User: The target is thioredoxin from Companilactobacillus, and the binder is a nanobody. Residues are numbered sequentially along each chain.

Target sequence: MMNVLKNLTTENFSQKNETGINLLSFSKDWCAQCYTQQPILEQAAEKYRERIHFYQINADDNVDLIKKYNVLSAPSLVVEKDGRAVYDVAGFLDQEQLESIIAYYL

Starting nanobody sequence: QVQLVESGGGLVQAGGSLRLSCAASGRTDSINAMGWFRQAPGKEREFVAAIDWKIGITYYADSVKGRFTISRDNAKNTVYLQMNSLKPEDTAVYYCAAEERSSYDVEDESGYDYWGQGTQVTVSS

Predicted complex (target, then binder):
Amino acid sequence: MMNVLKNLTTENFSQKNETGINLLSFSKDWCAQCYTQQPILEQAAEKYRERIHFYQINADDNVDLIKKYNVLSAPSLVVEKDGRAVYDVAGFLDQEQLESIIAYYL
Amino acid sequence: QVQLVESGGGLVQAGGSLRLSCAASGRTDSINAMGWFRQAPGKEREFVAAIDWKIGITYYADSVKGRFTISRDNAKNTVYLQMNSLKPEDTAVYYCAAEERSSYDVEDESGYDYWGQGTQVTVSS
Repeated sequence: MMNVLKNLTTENFSQKNETGINLLSFSKDWCAQCYTQQPILEQAAEKYRERIHFYQINADDNVDLIKKYNVLSAPSLVVEKDGRAVYDVAGFLDQEQLESIIAYYL
Repeated sequence: QVQLVESGGGLVQAGGSLRLSCAASGRTDSINAMGWFRQAPGKEREFVAAIDWKIGITYYADSVKGRFTISRDNAKNTVYLQMNSLKPEDTAVYYCAAEERSSYDVEDESGYDYWGQGTQVTVSS
């Protein structure tokens, strides 16, 4: 399967989509809940790839981005609409919780 | 700035039900989530359930999934905890709490800024 989550870094941040809906997923290395979160995110990214841009950010490597989005822990999710953060949540999200967030913003 | 008032606690037989309420007042427009924690005698306080303010995403501790339901009444700024199939192990003081900052996991009590005084739930066998 093609990777539908794009790596977002401080260096390529200017290339981020600025229209429509983005989901930004923050993770860390050596993070058990991040590993559990990953397949749920990949399933959603595949299902919604025509409607939502999915990004993944390694919080250990991108300090400027965690500051910009005020992310304190991993995993975390930020929703953007037209380039503006409109929702954020810290902690693990199961499939139903993630789907509810997506449905709210579509 | 936010006051929380719990109600609905009491004594109930195992297998029974209770409904807890928590009414929020004051500057409630800053609330990101509301939840319930409980503390049994001799134990640390533990997470029970939470609901986020904007979308209504619900969160439950594994020990209460399928038995407890959290809900919110927007018109009354009130959250409810419907507790069904109660067990003696559910005996505890139940605290309502409110979180202003979304950067904390809703299961993490250190992220909650406002707390009620608690209401006792006692489940007899």

The structures and rankings discussed here are all computed, so real binding could turn out differently. The first variant carries S103M and Y104D, neighbours in CDR3. What do these mutations do?

Reply: Together they are predicted to be deleterious, and the variant ranks lower than the parent sequence. In the parent, the S103 side chain hydrogen-bonds to N70 of the target, both backbone and side chain, and touches L72. M103 instead lies against V71, D88 and V89, with its own backbone hydrogen-bonding to D88. Y104 rests on L72, whereas D104 makes only slight contact there. A likely reason is that a charged aspartate suits greasy L72 less well than an aromatic ring. The parent sequence stays as it was.

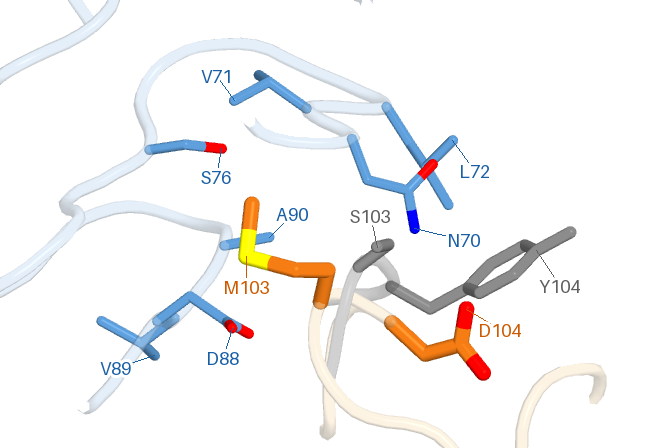
Close-up of S103M and Y104D near target residues N70, L72, D88 and V89, with the old side chains gray, the new ones orange and the target blue. Throughout, dashed lines are the polar contacts of just the one model drawn; the text counts only contacts that most of the models share.

User: Now CDR2, on the same parent. What if D52E and I55A are made together?

Reply: This pair ranks far lower. D52 hydrogen-bonds to the target's Y87, and I55 fills a nonpolar patch made by Y87, I101 and Y104. The model gives no reliable placement for the variant, so its new contacts can't be read. D52E keeps the negative charge on a longer side chain, while I55A removes most of a hydrophobic one. Lost bulk at 55 may well matter, but the two mutations aren't separated. Neither is kept.

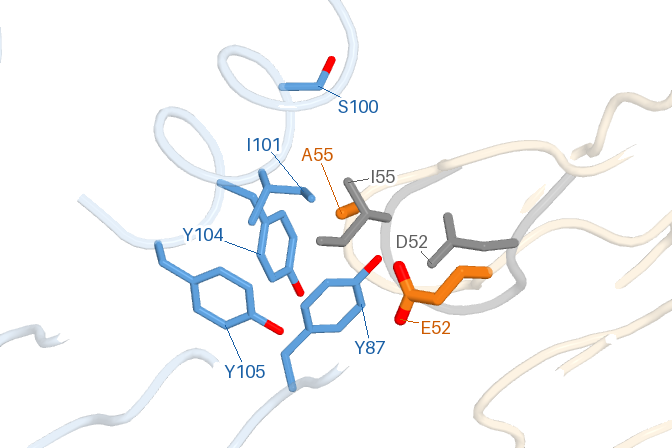
Close-up of I55A and D52E near target residues Y87, I101 and Y104.

User: What about Y59K in CDR2 with S102L and S103L in CDR3?

Reply: The triple variant is predicted to be strongly deleterious. In the parent sequence, Y59 lies against Q97 on a target helix, S102 hydrogen-bonds to D88, and S103 hydrogen-bonds to N70. With the mutations, the predicted complex is too uncertain to show what replaces those contacts. One plausible factor is that leucine side chains cannot form the hydrogen bonds the two serines made. The share owed to Y59K is unknown, and the parent is unchanged.

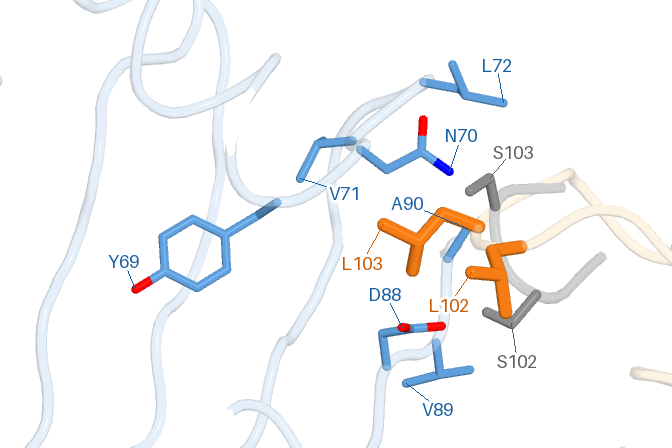
Close-up of S103L and S102L near target residues N70, L72, D88 and V89.

User: Next come I55V in CDR2 and D105E in CDR3. How does that variant fare?

Reply: It ranks higher, so V55 and E105 both enter the parent sequence. V55 keeps the same three partners as I55: Y87, I101 and Y104. E105 still touches G91 and now reaches A90 too, perhaps because glutamate is longer than aspartate with the same charge. Elsewhere, D52 and K54 gain contact with Y87, while K54 loses a hydrogen bond to Y105 and Y104 loses its packing against L72. The predictions don't say which mutation brings the benefit.

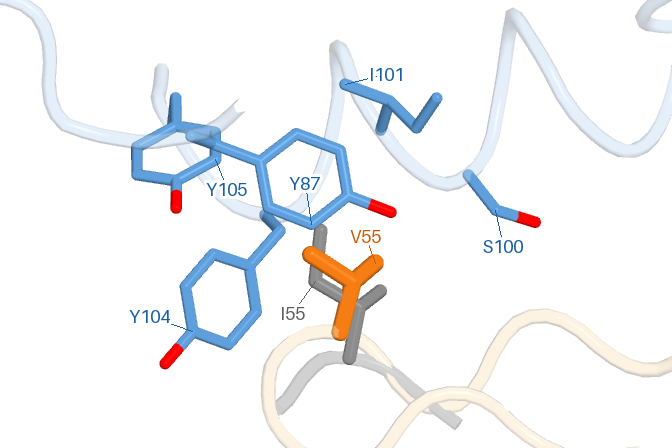
Close-up of I55V near target residues Y87, I101 and Y104.

User: From that new parent, what do Y59S, Y104M and E105T do?

Reply: They are predicted to be deleterious as a set. S59 swaps the tyrosine's packing on Q97 for a hydrogen bond to the same residue. M104 grazes A90 only, where the binder's Y104 lightly touched both L72 and A90. T105 keeps A90 but loses G91. K54 also loses contact with Y87, and S103 loses its bond to the N70 backbone. The shorter, uncharged threonine may explain the smaller footprint at 105, though no single mutation can be blamed. The parent keeps Y59, Y104 and E105.

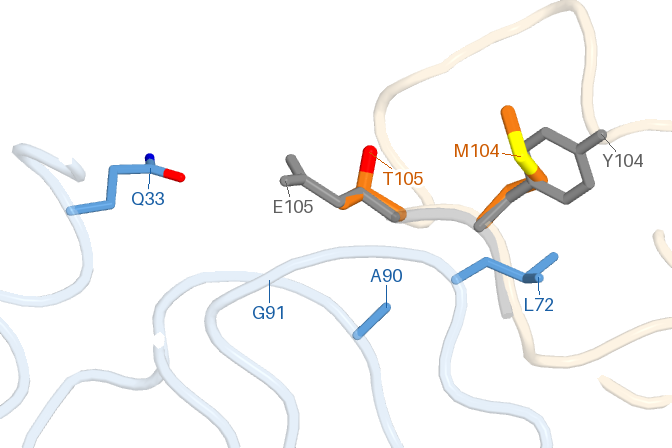
Close-up of E105T and Y104M near target residues L72, A90 and G91.

User: Consider D52S and I57Y in CDR2 together with S102T in CDR3.

Reply: This variant ranks far lower than the parent sequence. There, D52 both hydrogen-bonds to and packs against Y87, I57 sits on Q97 and I101, and S102 hydrogen-bonds to D88. The variant's pose isn't dependable enough to compare contact by contact. S102T keeps a hydroxyl group, so the bigger chemical changes are the lost charge at 52 and the bulky, more polar ring at 57. Either could be behind the drop, and nothing carries forward.

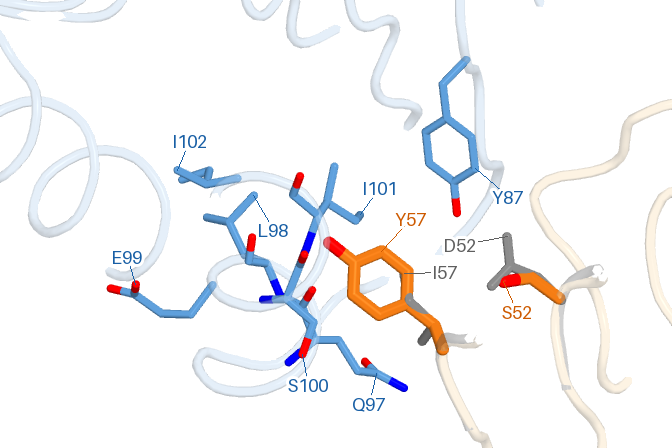
Close-up of I57Y and D52S, laid onto the earlier design's pose, near target residues Y87, Q97 and I101.

User: And V55T with Y59L, both in CDR2?

Reply: A large predicted loss again. V55 touches Y87, I101 and Y104, and Y59 touches Q97; for the variant, the model settles on no clear arrangement. Threonine is close to valine in size but carries a hydroxyl, which probably fits a largely nonpolar patch less well. Y59L also trades an aromatic ring for an aliphatic chain, so the blame remains shared. V55 and Y59 stay.

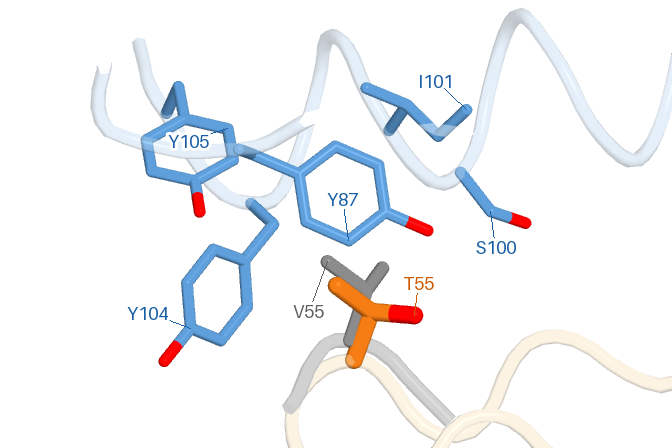
Close-up of V55T, laid onto the earlier design's pose, near target residues Y87, I101 and Y104.

User: What happens with K54F in CDR2 plus S102M and Y104L in CDR3?

Reply: The combination is predicted to be strongly deleterious. K54's side chain hydrogen-bonds to the backbone of V86, on a target strand, and also lies against Y87. S102 hydrogen-bonds to D88, and Y104 lightly touches L72 and A90. The new contacts are unresolved, but phenylalanine and methionine can't supply the side-chain hydrogen bonds lost at 54 and 102, which may contribute. The parent sequence is retained.

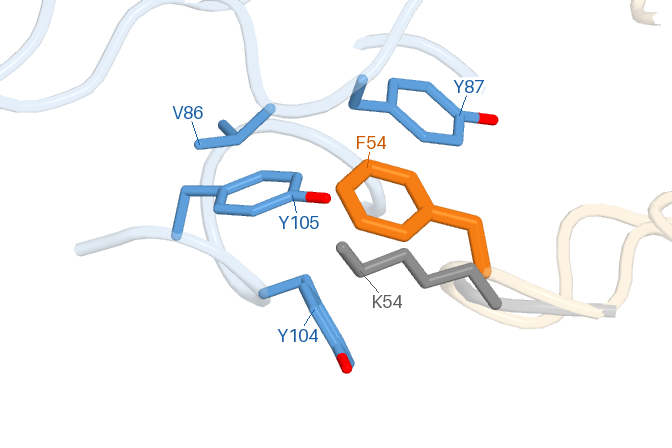
Close-up of K54F, laid onto the earlier design's pose, near target residues V86, Y87, Y104 and Y105.

User: Now Y59T in CDR2 with S102E and S103R in CDR3. Where does this one land?

Reply: It ranks higher, and T59, E102 and R103 join the parent sequence. R103 hydrogen-bonds to the backbone of D88 and forms a salt bridge with its side chain. E102 leaves D88 and turns to N70, with a hydrogen bond, and L72. T59 has only slight contact with Q97, less than the tyrosine had. Y104 regains its packing on L72. The likeliest gain is the arginine's positive charge beside the acidic D88, although the three mutations were only tested together.

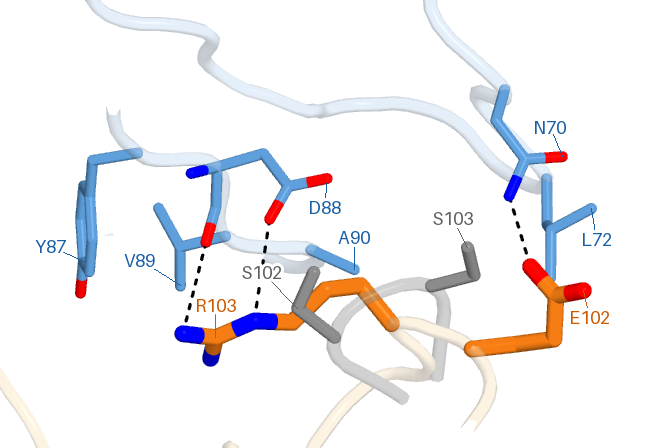
Close-up of S103R and S102E near target residues N70, L72 and D88.

User: On this updated parent, what about K54V, E102L and R103K?

Reply: The variant ranks far lower, and the whole binding pose shifts. V54 actually touches more residues, namely Y87, I101, Y104 and Y105, but its side chain can't make K54's hydrogen bond to V86. L102 hydrogen-bonds through its backbone to N70 and D88 and still touches L72. K103 keeps a positive charge yet ends up near N70 and L72, without the salt bridge to D88. V55 loses Y87 and Y104, while N32 and R101 of the binder pick up new contacts. Losing the ion pair is a reasonable partial explanation, and extra contacts evidently don't make up for it here.

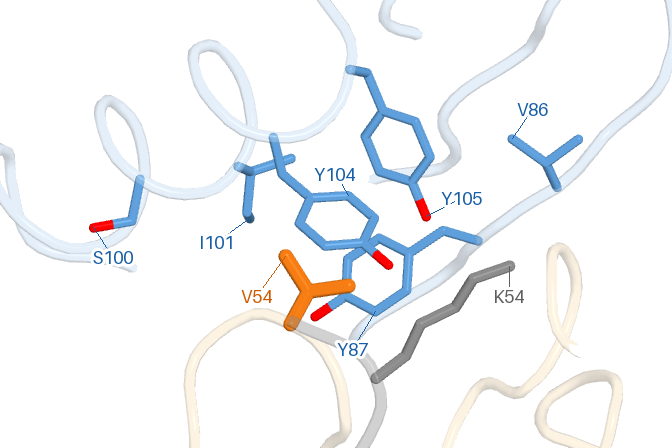
Close-up of K54V near target residues V86, Y87, I101, Y104 and Y105.

User: Try K54F, V55I and E105H, with R103 and E102 back in place.

Reply: Also predicted to be strongly deleterious. The parent has K54 bonded to the V86 backbone and lying on Y87 and Y104, V55 on Y87, I101 and Y104, and E105 on A90 and G91. None of these can be traced with confidence in the variant. K54F gives up a charged, hydrogen-bonding side chain, a plausible source of trouble, while V55I merely restores the starting residue. E105H removes a negative charge as well, so the cause stays open and the parent is unchanged.

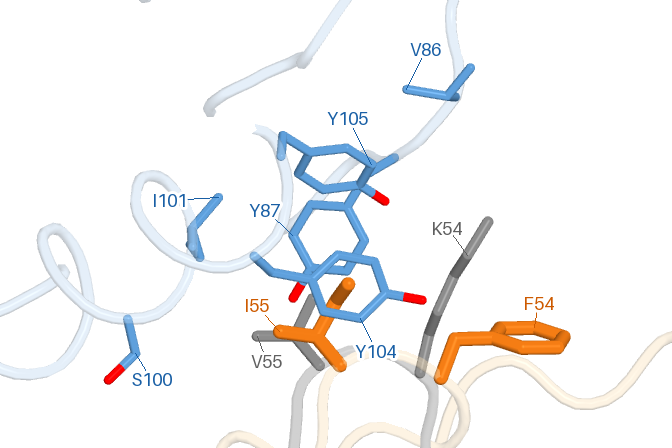
Close-up of V55I and K54F near target residues V86, Y87, I101 and Y104.

User: Then take V55I with R103N instead.

Reply: This one ranks far lower too, but its contacts are readable. I55 touches the same Y87, I101 and Y104 as V55. N103, by contrast, leaves D88 for the N70 backbone and L72. The binder's E102 now sits close to D88, like charge near like charge, and loses L72; D52 and K54 lose their packing on Y87. That points to the missing arginine charge more than to the isoleucine, though the variant doesn't separate them. V55 and R103 remain.

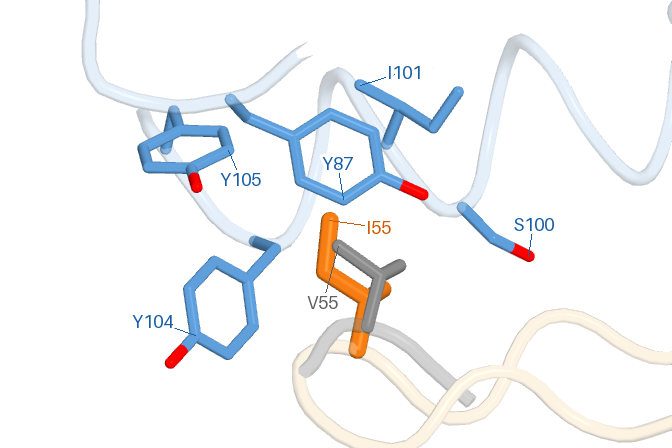
Close-up of V55I near target residues Y87, I101 and Y104.

User: What if both CDR3 positions become leucine, R103L and E105L?

Reply: The predicted effect is strongly deleterious. R103 holds D88 by a salt bridge and a backbone hydrogen bond, and E105 lies on A90 and G91. The variant has no pose firm enough to interpret. Leucine has no charge to pair with D88, which is the simplest likely reason, with E105L as a possible second contributor. Both mutations are dropped.

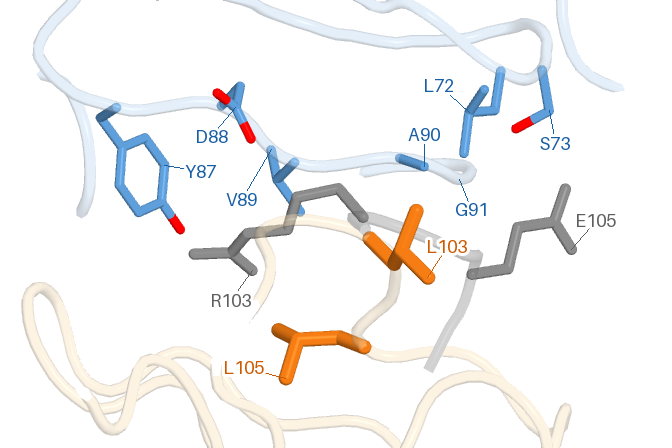
Close-up of R103L and E105L near target residues L72, D88, A90 and G91.

User: How about K54R in CDR2 with R103S in CDR3?

Reply: It ranks far lower than the parent sequence. R54 is a mild change: it keeps the positive charge, the hydrogen bond to the V86 backbone and the packing on Y104, losing only Y87. S103 still hydrogen-bonds to D88 and touches L72, but an uncharged serine can't form the salt bridge, and E102 loses L72. The lost charge at 103 looks like the larger change, while some cost from K54R can't be excluded.

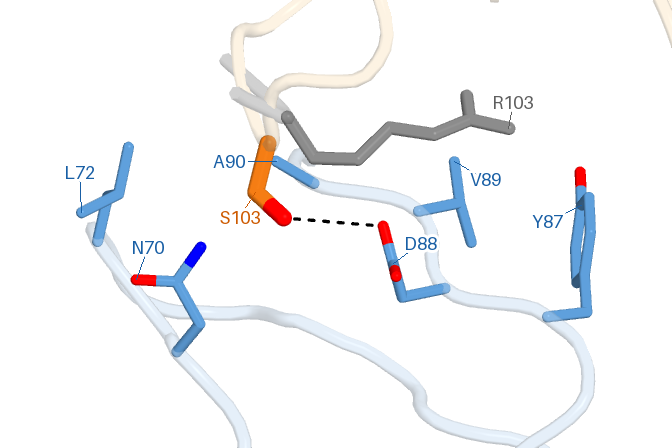
Close-up of R103S near target residues N70, L72 and D88.

User: And D52W with K54D, back in CDR2?

Reply: Another strongly deleterious prediction. In the parent, D52 hydrogen-bonds to and packs on Y87, and K54 bonds to the V86 backbone while lying on Y87 and Y104. The modelled variant is too uncertain to show new partners. D52W replaces a small acid with a large aromatic, and K54D reverses a charge; either may upset this area. D52 and K54 are kept.

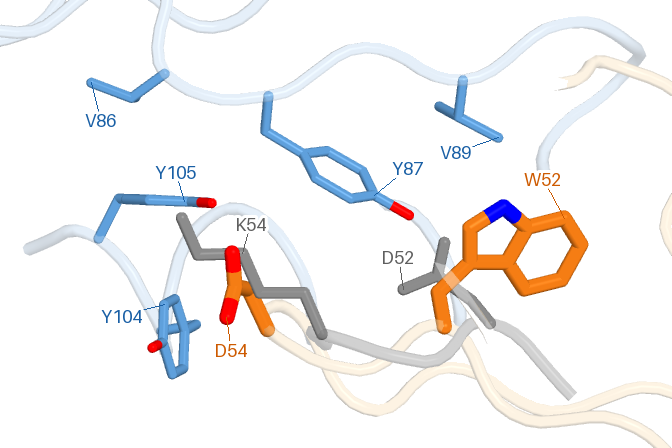
Close-up of K54D and D52W near target residues V86, Y87 and Y104.

User: What about R103S and E105D, which put back the starting residues at both CDR3 positions?

Reply: The variant ranks far lower. R103's salt bridge to D88 and E105's contacts with A90 and G91 have no trustworthy replacement in the model. Serine worked alongside S102 earlier, but the parent now has E102, and removing R103 takes away the positive charge near D88. That is a likely factor; the shorter D105 may add to it. The parent stands.

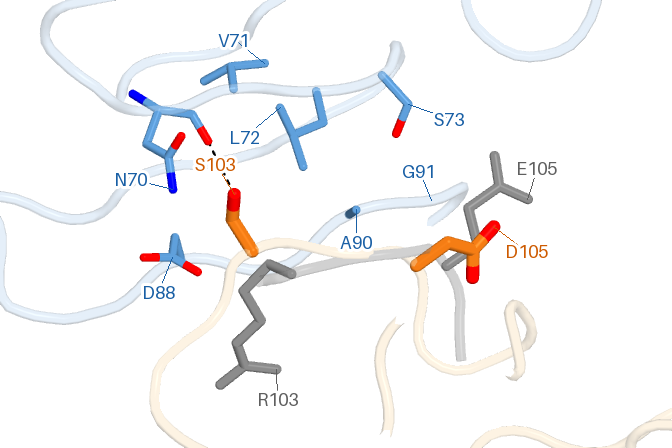
Close-up of R103S and E105D near target residues L72, D88, A90 and G91.

User: Which sequence is best overall, then?

Reply: The parent that came out of the Y59T, S102E and S103R variant. It differs from the start by I55V, Y59T, S102E, S103R and D105E, and it ranks higher than the starting design. Its modelled interface is only moderately confident.

Final nanobody sequence: QVQLVESGGGLVQAGGSLRLSCAASGRTDSINAMGWFRQAPGKEREFVAAIDWKVGITTYADSVKGRFTISRDNAKNTVYLQMNSLKPEDTAVYYCAAEERERYEVEDESGYDYWGQGTQVTVSS

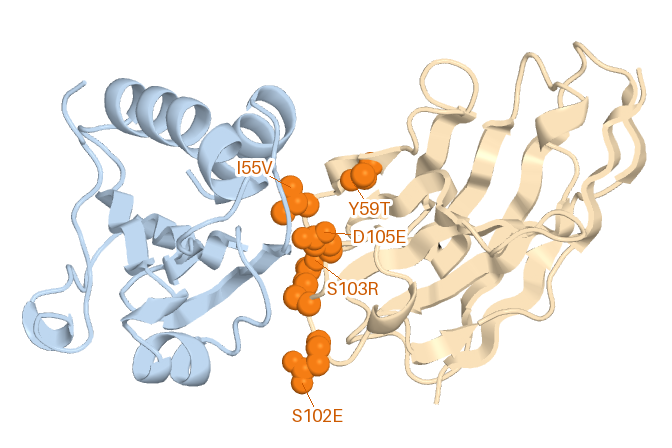
The whole final complex, with thioredoxin pale blue, the nanobody pale orange, and the side chains of I55V, Y59T, S102E, S103R and D105E as orange spheres.

User: What does this target want from a binder?

Reply: The predictions favor a CDR2 that covers Y87, I101 and Y104, and a CDR3 that engages N70, L72 and D88. Nearly every mutation was tested in company, so these lessons are tentative.

In CDR2, position 55 favors a branched, nonpolar side chain: valine is in the best design and isoleucine makes the same contacts, while variants with alanine or threonine rank far lower. Position 54 favors lysine, which bonds to the V86 backbone; phenylalanine, valine, aspartate and even arginine all appear in much weaker predicted variants. Aspartate at 52 serves Y87, and no variant replacing it does well. I57 covers Q97 and I101, with tyrosine its only tested substitute, in a poor variant. T58, never mutated, holds Q97 through its backbone. Position 59 looks more tolerant, since threonine appears in the best design despite its slight contact.

In CDR3, arginine at 103 is the clearest preference once E102 is present, because it can pair with D88. Lysine, asparagine, leucine and serine there all accompany large predicted losses. E102 reaches N70 and L72, but without R103 it may be left facing D88, like charge against like. Y104 suits L72 better than the aspartate, methionine or leucine variants suggest, and glutamate at 105 covers A90 and G91, where threonine, histidine, leucine and aspartate variants rank lower.

Avoid, then, removing the positive charges at 54 and 103, shrinking or adding polarity at 55, and judging a mutation by its number of contacts alone.